# A Minibinder and Its Amidase, One Side Chain at a Time

Let's begin with a leucine on our target, an N-acetylmuramoyl-L-alanine amidase from the Bacteroidota/Chlorobiota group. It sits where a helix gives way to a loop, offering a partner both a greasy side chain and a backbone hydrogen bond. Every structure and binding effect here is computed, and none has been measured.

Our target is: MNTLNQIAFLLFCVVFFNPTYAQNGKDQVRNPIVVIDPGHGGKDAGASTRNGIKEKDIALGIASKIVVLNNKLVENPLMLFLTRYTDTLISLGDRTQLSKKLKANMFISIHCNQAINRTASGTEVFIHPKSEEQAEESAYLGFTIQKGLADILGIKKRGLKYGNFQVLRDSSNSSASILLELGFLSQTDEAIYLSKEESQSAVALVILQSIIEFLGL

Our starting binder, 63 residues long, is: MKKFLKNWMEILDEIYHALDPKGQELAKIIFVKLKAMLDKLNADDGGDSSESDDLMEAFPRVS

This is the structural model for those sequences.
């Protein structure tokens, strides 16, 4: 990758003008393929608040902004695809079939949490328990995103966990695969934060930067 | 290159109030660096700094 991608990396990782020494040779001249999976959609709202904040809308909003920022901020944009671009419900199998058909290097499912305990807050990241070949890469990707969300946006980290989700089960053997829970819609402050356009852009930027960092670009 | 630097400056202005205090301090530092890089590119092309100066002034007023 070129100088502009190094500048983007510096925006989140370096204070006091340190150049990045981690550029290994010229770059990894590949076209990495990233699939972003905004959860739910259509008649499946996911988690909801009484005031009409819906998980499906937050997930699509953030996913759409990742695509926009990739095109605006990255000189050679990543090959980024969404499993849905509109308010539609697609099957769990169709979400992963896209990733397999594209031979994606990375699969990121975007969700929001909900709990009976209305004080629960923060991000969670799930990886598949049986993804031996991709487990280290999936864990590193999830850790990088969660760290970025905490360090830049102040969203509490709840850690990396195993989850037996179909989308991870189906994708983890061929790509770095995570399910990201951005925060709790049962927690009023997080629900309001995640519903705002500016906040969704900030979350999208952190995710995009974490993807670029993960790929060594 | 110049377009991507301007786009970065614009997104930092857009998201500023969604950052925590440490993120806001970092964004201010990065914004100044982006202006410096844009000014260097404009000088190399024989241009001026008026557009980057305008972006810099707008950013402090939003913060």
């Amino acid at each position: 990758m070129n100088t502009l991608n190094q500048i983007a990396f510096l925006l989140f990782c370096v204070v006091f003008f340190n150049p990045t020494y981690a550029q290994n040779g010229k770059d990894q001249v590949r076209n990495p393929i990233v699939v972003i999976d905004p959860g739910h959609g259509g008649k499946d709202a996911g988690a909801s608040t009484r005031n009409g904040i819906k998980e499906k809308d937050i997930a699509l909003g953030i996913a759409s902004k990742i695509v926009v920022l990739n095109n605006k901020l990255v000189e050679n944009p990543l090959m980024l695809f969404l499993t849905r671009y509109t308010d539609t419900l697609i099957s769990l199998g169709d979400r992963t079939q896209l990733s397999k058909k594209l031979k994606a290097n990375m699969f990121i499912s975007i969700h929001c949490n909900q709990a009976i305990n209305r004080t629960a807050s923060g991000t969670e990241v799930f990886i598949h328990p049986k993804s031996e070949e991709q487990a280290e890469e999936s864990a590193y990707l999830g850790f990088t995103i969660q760290k970025g969300l905490a360090d830049i946006l102040g969203i509490k980290k709840r850690g990396l966990k195993y989850g037996n989700f179909q989308v991870l089960r189906d994708s983890s053997n061929s790509s770095a695969s995570i399910l990201l829970e951005l925060g709790f819609l049962s927690q009023t402050d997080e629900a309001i934060y995640l519903s705002k356009e500016e906040s969704q852009s900030a979350v999208a930027l952190v995710i995009l930067q974490s993807i670029i960092e993960f790929l060594g670009l | 290159m110049k377009k991507f630097l301007k786009n970065w400056m614009e997104i930092l202005d857009e998201i500023y109030h969604a950052l925590d205090p440490k993120g806001q301090e970092l964004a201010k530092i990065i914004f100044v660096k982006l202006k410096a890089m844009l000014d260097k590119l404009n000088a190399d092309d024989g241009g001026d700094s008026s557009e980057s100066d305008d972006l810099m002034e707008a950013f402090p007023r939003v913060s």

That leucine is target Leu73, and the binder's first helix meets it with Phe4, Trp8 and Ile11. We compare each mutant with the parent sequence, meaning the best design so far.

## The contact face of the first helix

Here is the binder carrying Phe4Ile, which is predicted to outperform the parent sequence. The phenylalanine lies against target Lys72, Leu73, Val74 and Glu75. Isoleucine keeps only Leu73 and Glu75, but binder Met1 and Leu5 now reach target Phe17. Perhaps the smaller hydrophobic side chain lets this end of the helix settle more comfortably. We carry Phe4Ile forward.

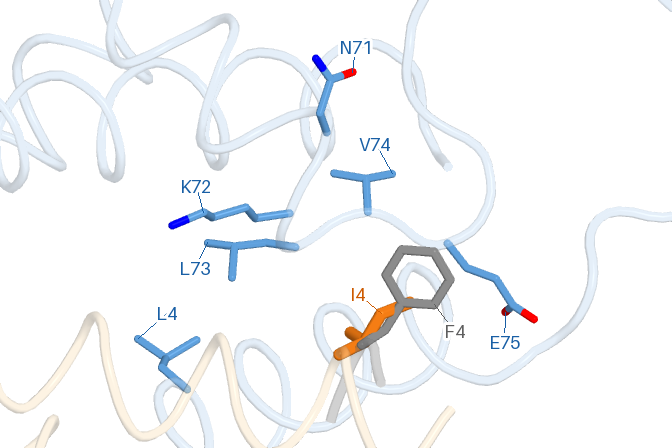
Phe4Ile beside target Lys72, Leu73, Val74 and Glu75, with the old side chain gray, the new one orange and the target's residues blue. Throughout, dashed lines are the polar contacts of just the one model drawn; only those that persist from model to model count as bonds in the text.

Farther along the helix, the binder is changed by Ile15Phe, and what follows is a large predicted impairment. Isoleucine rests on target Ser201 and Ala202, whereas the mutant cannot be placed reliably. Such small target residues let a helix come close, possibly leaving no room for a ring. Ile15 stays.

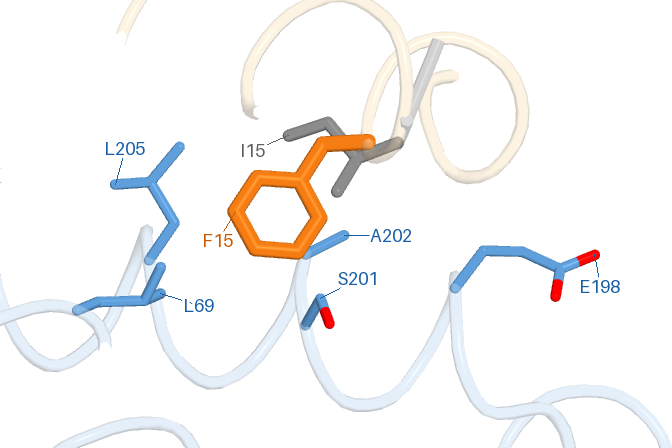
Ile15Phe laid onto the parent's pose, near target Ser201, Ala202 and Leu205.

Our calculations indicate that Ile15His strongly disfavors complex formation. Again, no trustworthy arrangement replaces the packing on target Ser201 and Ala202. Histidine is more polar than phenylalanine, yet both fare badly, which suggests that this spot prefers a compact aliphatic shape to a flat ring.

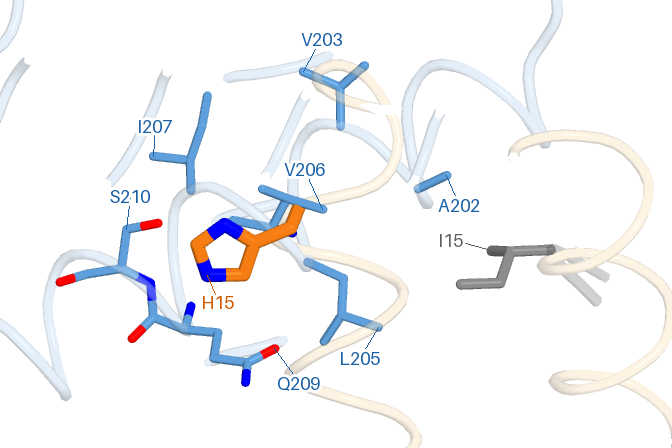
Ile15His superimposed on the parent's pose, with target Ala202, Leu205 and Val206.

What Trp8Val does to predicted binding is weaken it greatly. The binder's tryptophan lies against target Leu73 and Leu205 and hydrogen-bonds to the Leu73 backbone. With valine, no convincing complex emerges. A short, branched side chain probably cannot span the space that the indole fills, so we keep Trp8.

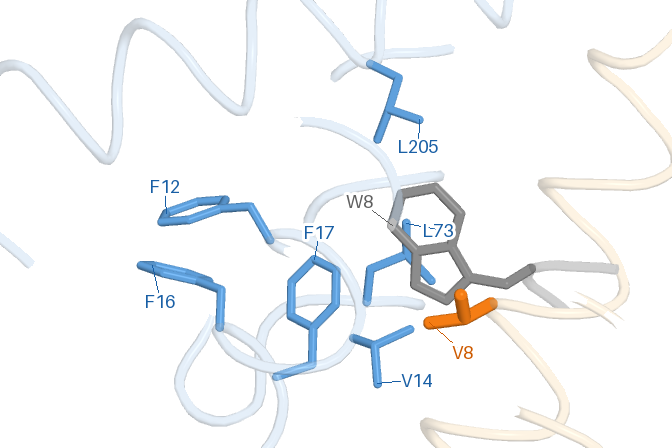
Trp8Val among target Phe12, Phe16, Phe17, Leu73 and Leu205.

Now take the binder carrying Ala18Gly, which is predicted to fall far below the parent sequence. At the end of the first helix, alanine nestles against target Glu198 and Ser199, and its backbone hydrogen-bonds to target Tyr193. The mutant's placement is uncertain. Glycine removes the methyl group and loosens the backbone, so both packing and helix stability may suffer.

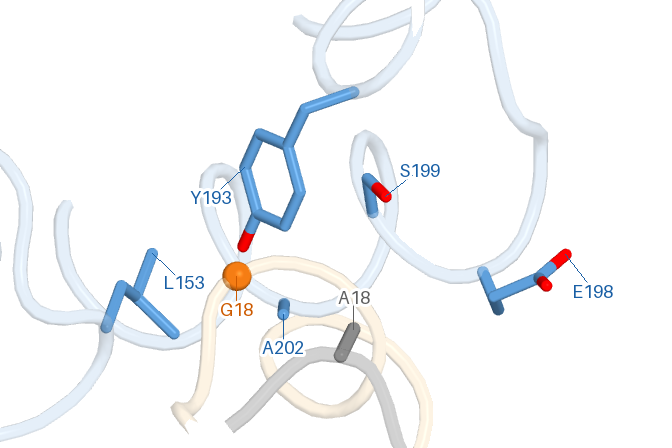
Ala18Gly laid onto the parent's pose, beside target Tyr193, Glu198 and Ser199.

## Around the target's phenylalanine-rich helix

The binder's second helix is changed by Met37Ile, with essentially no net effect on computed binding. Methionine leans on target Phe17, while isoleucine only grazes target Phe12. The binder shifts, and its Met1 and Leu5 also leave Phe17. These contacts don't explain why the losses cost so little. The parent sequence keeps Met37.

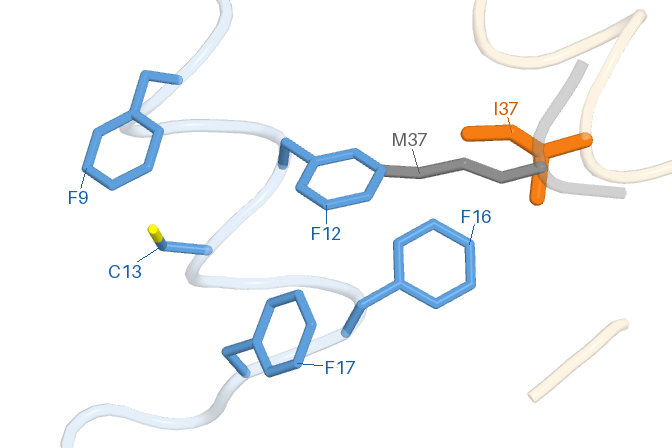
Met37Ile near target Phe9, Phe12, Phe16 and Phe17.

Back on the first helix, our calculations indicate that Trp8Leu disfavors complex formation. Leucine still reaches target Leu73 and picks up Cys13 and Phe17, but it gives up Leu205 and the hydrogen bond to the Leu73 backbone. Aliphatic packing seems only a partial replacement for the broad indole, and we leave this substitution behind.

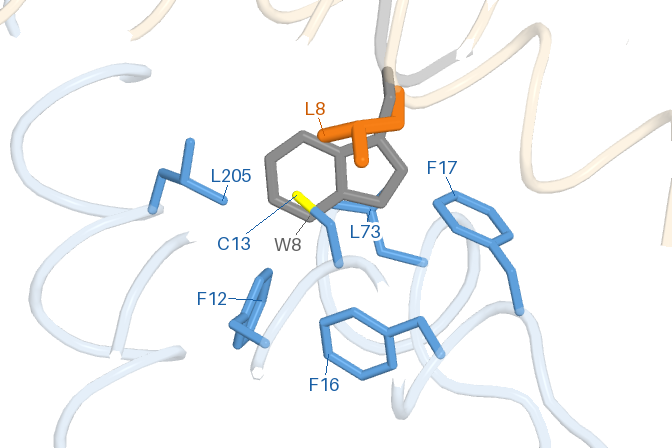
Trp8Leu with target Cys13, Phe17, Leu73 and Leu205.

## The binder's loop and its flanking helices

What Leu19Pro does to modelled binding is weaken it severely. This leucine sits just past the first helix and only brushes target Ile152, Leu153 and Ala202, yet the mutant has no dependable bound structure. The cause may lie in the backbone: proline lacks an amide hydrogen and restricts the chain, which could distort the exit from the helix. Leu19 stays.

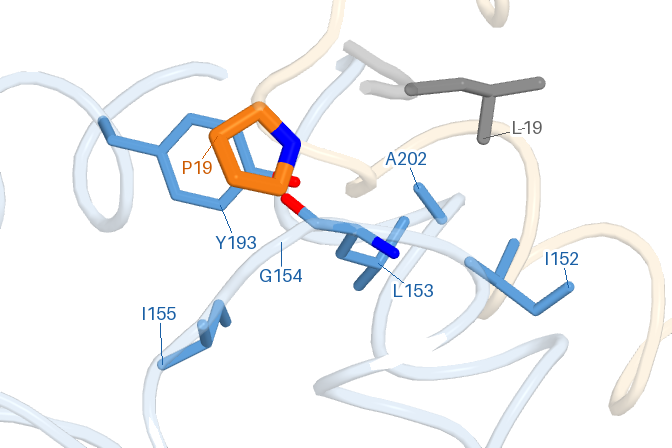
Leu19Pro overlaid on the parent's pose, near target Ile152, Leu153 and Ala202.

Consider the binder carrying Trp8Ile, which is expected to underperform the parent sequence by a wide margin. Tryptophan's hold on target Leu73 and Leu205 gives way to an uncertain placement. Notice that isoleucine, like valine, branches right beside the backbone. That shape may suit this helical position less well than leucine's, which does less damage with the same atoms.

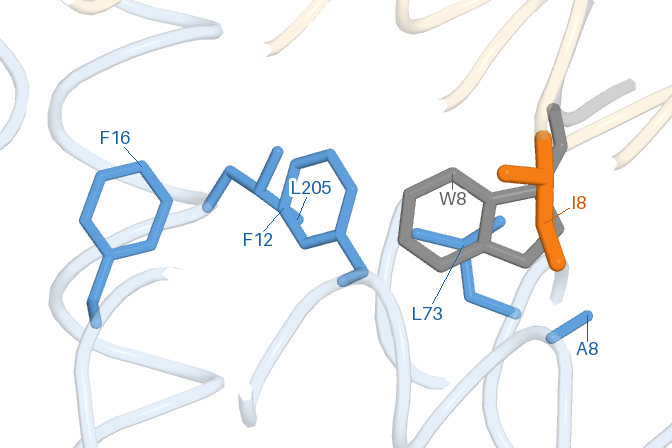
Trp8Ile among target Phe12, Phe16, Leu73 and Leu205.

On the second helix, the binder is changed by Lys33Val, and predicted binding stays about level. Lysine has no lasting partner on the target, whereas valine meets target Leu11. Meanwhile the binder moves, and its Leu5 loses target Phe17. Gain and loss may simply cancel, and we stay with Lys33.

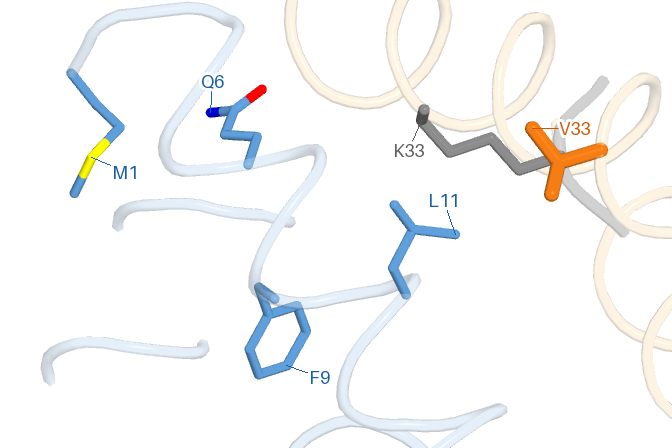
Lys33Val near target Gln6, Phe9 and Leu11.

Our calculations indicate that Asp20Ser, in the binder's loop, strongly favors complex formation. Aspartate touches target Leu153 and Gly154 and shares a backbone-to-backbone hydrogen bond with Ile152. Serine lets go of Gly154, keeps the rest, and adds hydrogen bonds to the backbone of target Asp151 and Ile152.

Why might that help? A hydroxyl can donate to a backbone carbonyl, which a charged carboxylate cannot, and removing a negative charge near target Asp151 may also ease repulsion. The parent sequence now carries Phe4Ile/Asp20Ser.

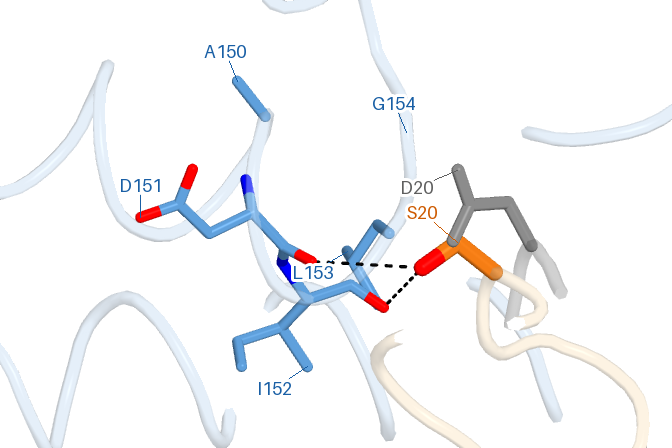
Asp20Ser beside target Asp151, Ile152, Leu153 and Gly154.

## Both ends of the first helix

What Ile4Leu does to predicted binding is leave it much as it is. In the current parent sequence, Ile4 touches target Phe17, Leu73 and Glu75. Leucine keeps Leu73 and Glu75, so the Phe17 contact appears dispensable at this position. Either medium-sized aliphatic side chain seems to serve, and we retain Ile4.

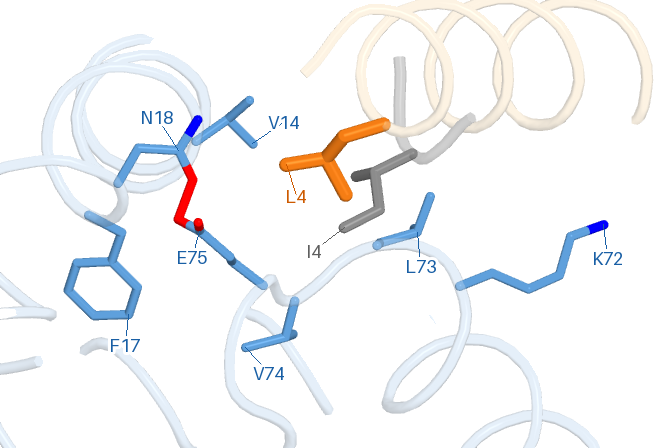
Ile4Leu with target Phe17, Leu73 and Glu75.

Next is the binder carrying Ala18Leu, which is predicted to bind far less well than the parent sequence. Leucine still touches target Glu198, but loses alanine's contact with Ser199 and its backbone hydrogen bond to Tyr193. Binder Ile15 also leaves target Ser201, and binder Ser20 leaves target Leu153. A new hydrogen bond from binder His17 to target Glu198 does not compensate. The extra bulk probably props this end of the helix away, so Ala18 stays.

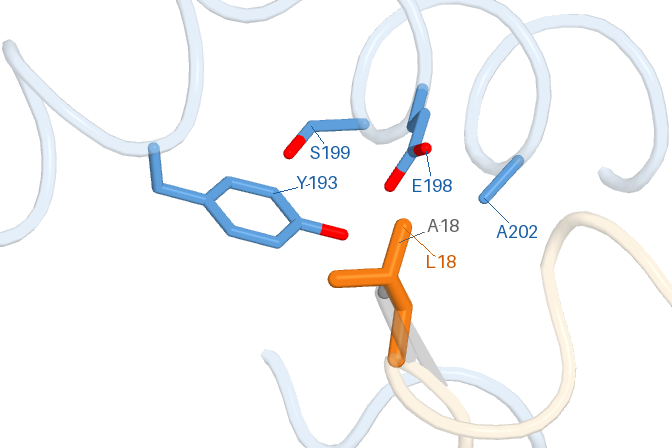
Ala18Leu beside target Tyr193, Glu198, Ser199 and Ala202.

The binder is changed by Trp8Tyr, and what follows is little or no net change in computed binding. Tryptophan at this stage lies among target Phe12, Phe16, Phe17, Leu73 and Leu205, hydrogen-bonding to the Leu73 backbone. Tyrosine settles against target Val14, Val15 and Leu73 and bonds to Gln209 instead. An aromatic ring with a polar group can apparently do the job through different partners. The parent sequence keeps Trp8.

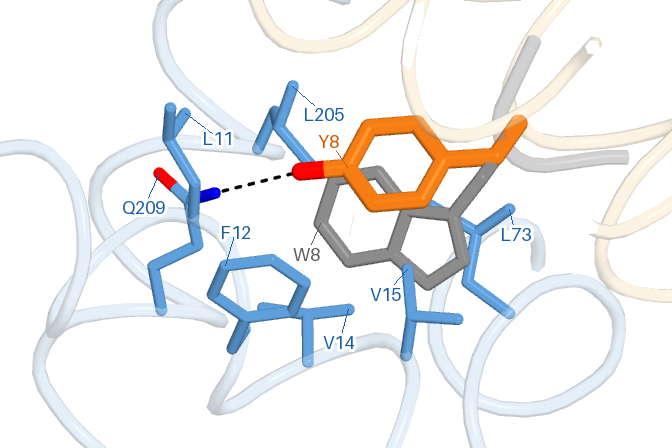
Trp8Tyr among target Val14, Val15, Leu73 and Gln209.

Our calculations indicate that His17Gly is roughly neutral toward complex formation. Neither residue makes a persistent contact with the target, although the binder does shift. Compare the heavy cost of glycine next door at binder position 18: the contrast suggests that facing the target is what makes that position sensitive. His17 is retained.

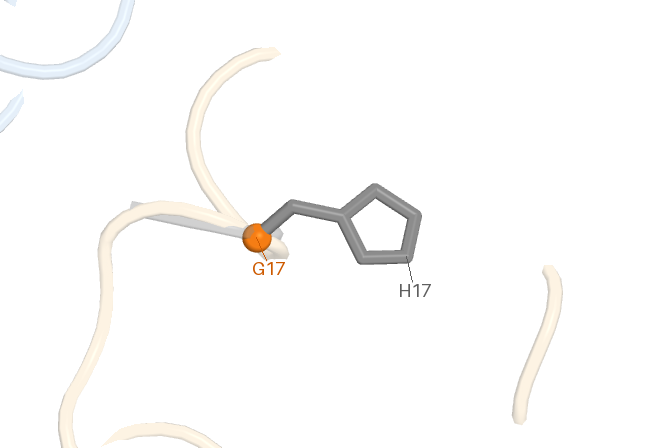
His17Gly, with no target residue close enough to be drawn.

## The interface as a whole

The best design is Phe4Ile/Asp20Ser. It is predicted to bind far better than the starting binder, and its interface is modelled with confidence.

Its sequence is: MKKILKNWMEILDEIYHALSPKGQELAKIIFVKLKAMLDKLNADDGGDSSESDDLMEAFPRVS

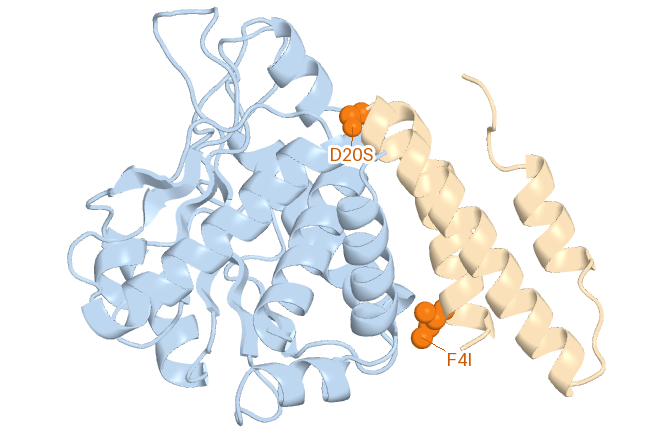
The whole final complex, with the target pale blue, the binder pale orange and the Phe4Ile/Asp20Ser side chains as orange spheres.

So what does this target want? The predictions favor an interface carried by the binder's first helix and the loop after it. Around target Leu73, that means isoleucine or leucine at binder position 4 and a hydrogen-bonding aromatic, tryptophan or tyrosine, at position 8. Against the target helix bearing Glu198 to Ala202, it means a compact isoleucine at binder position 15 and a small alanine at 18. At position 20, it means a small, neutral hydrogen-bond donor, serine, to engage the target's backbone.

Binder positions 17, 33 and 37 tolerate the substitutions tried. What the predictions tell us to avoid is an aliphatic side chain at 8, especially valine or isoleucine, a ring at 15, either glycine or added bulk at 18, and proline at 19.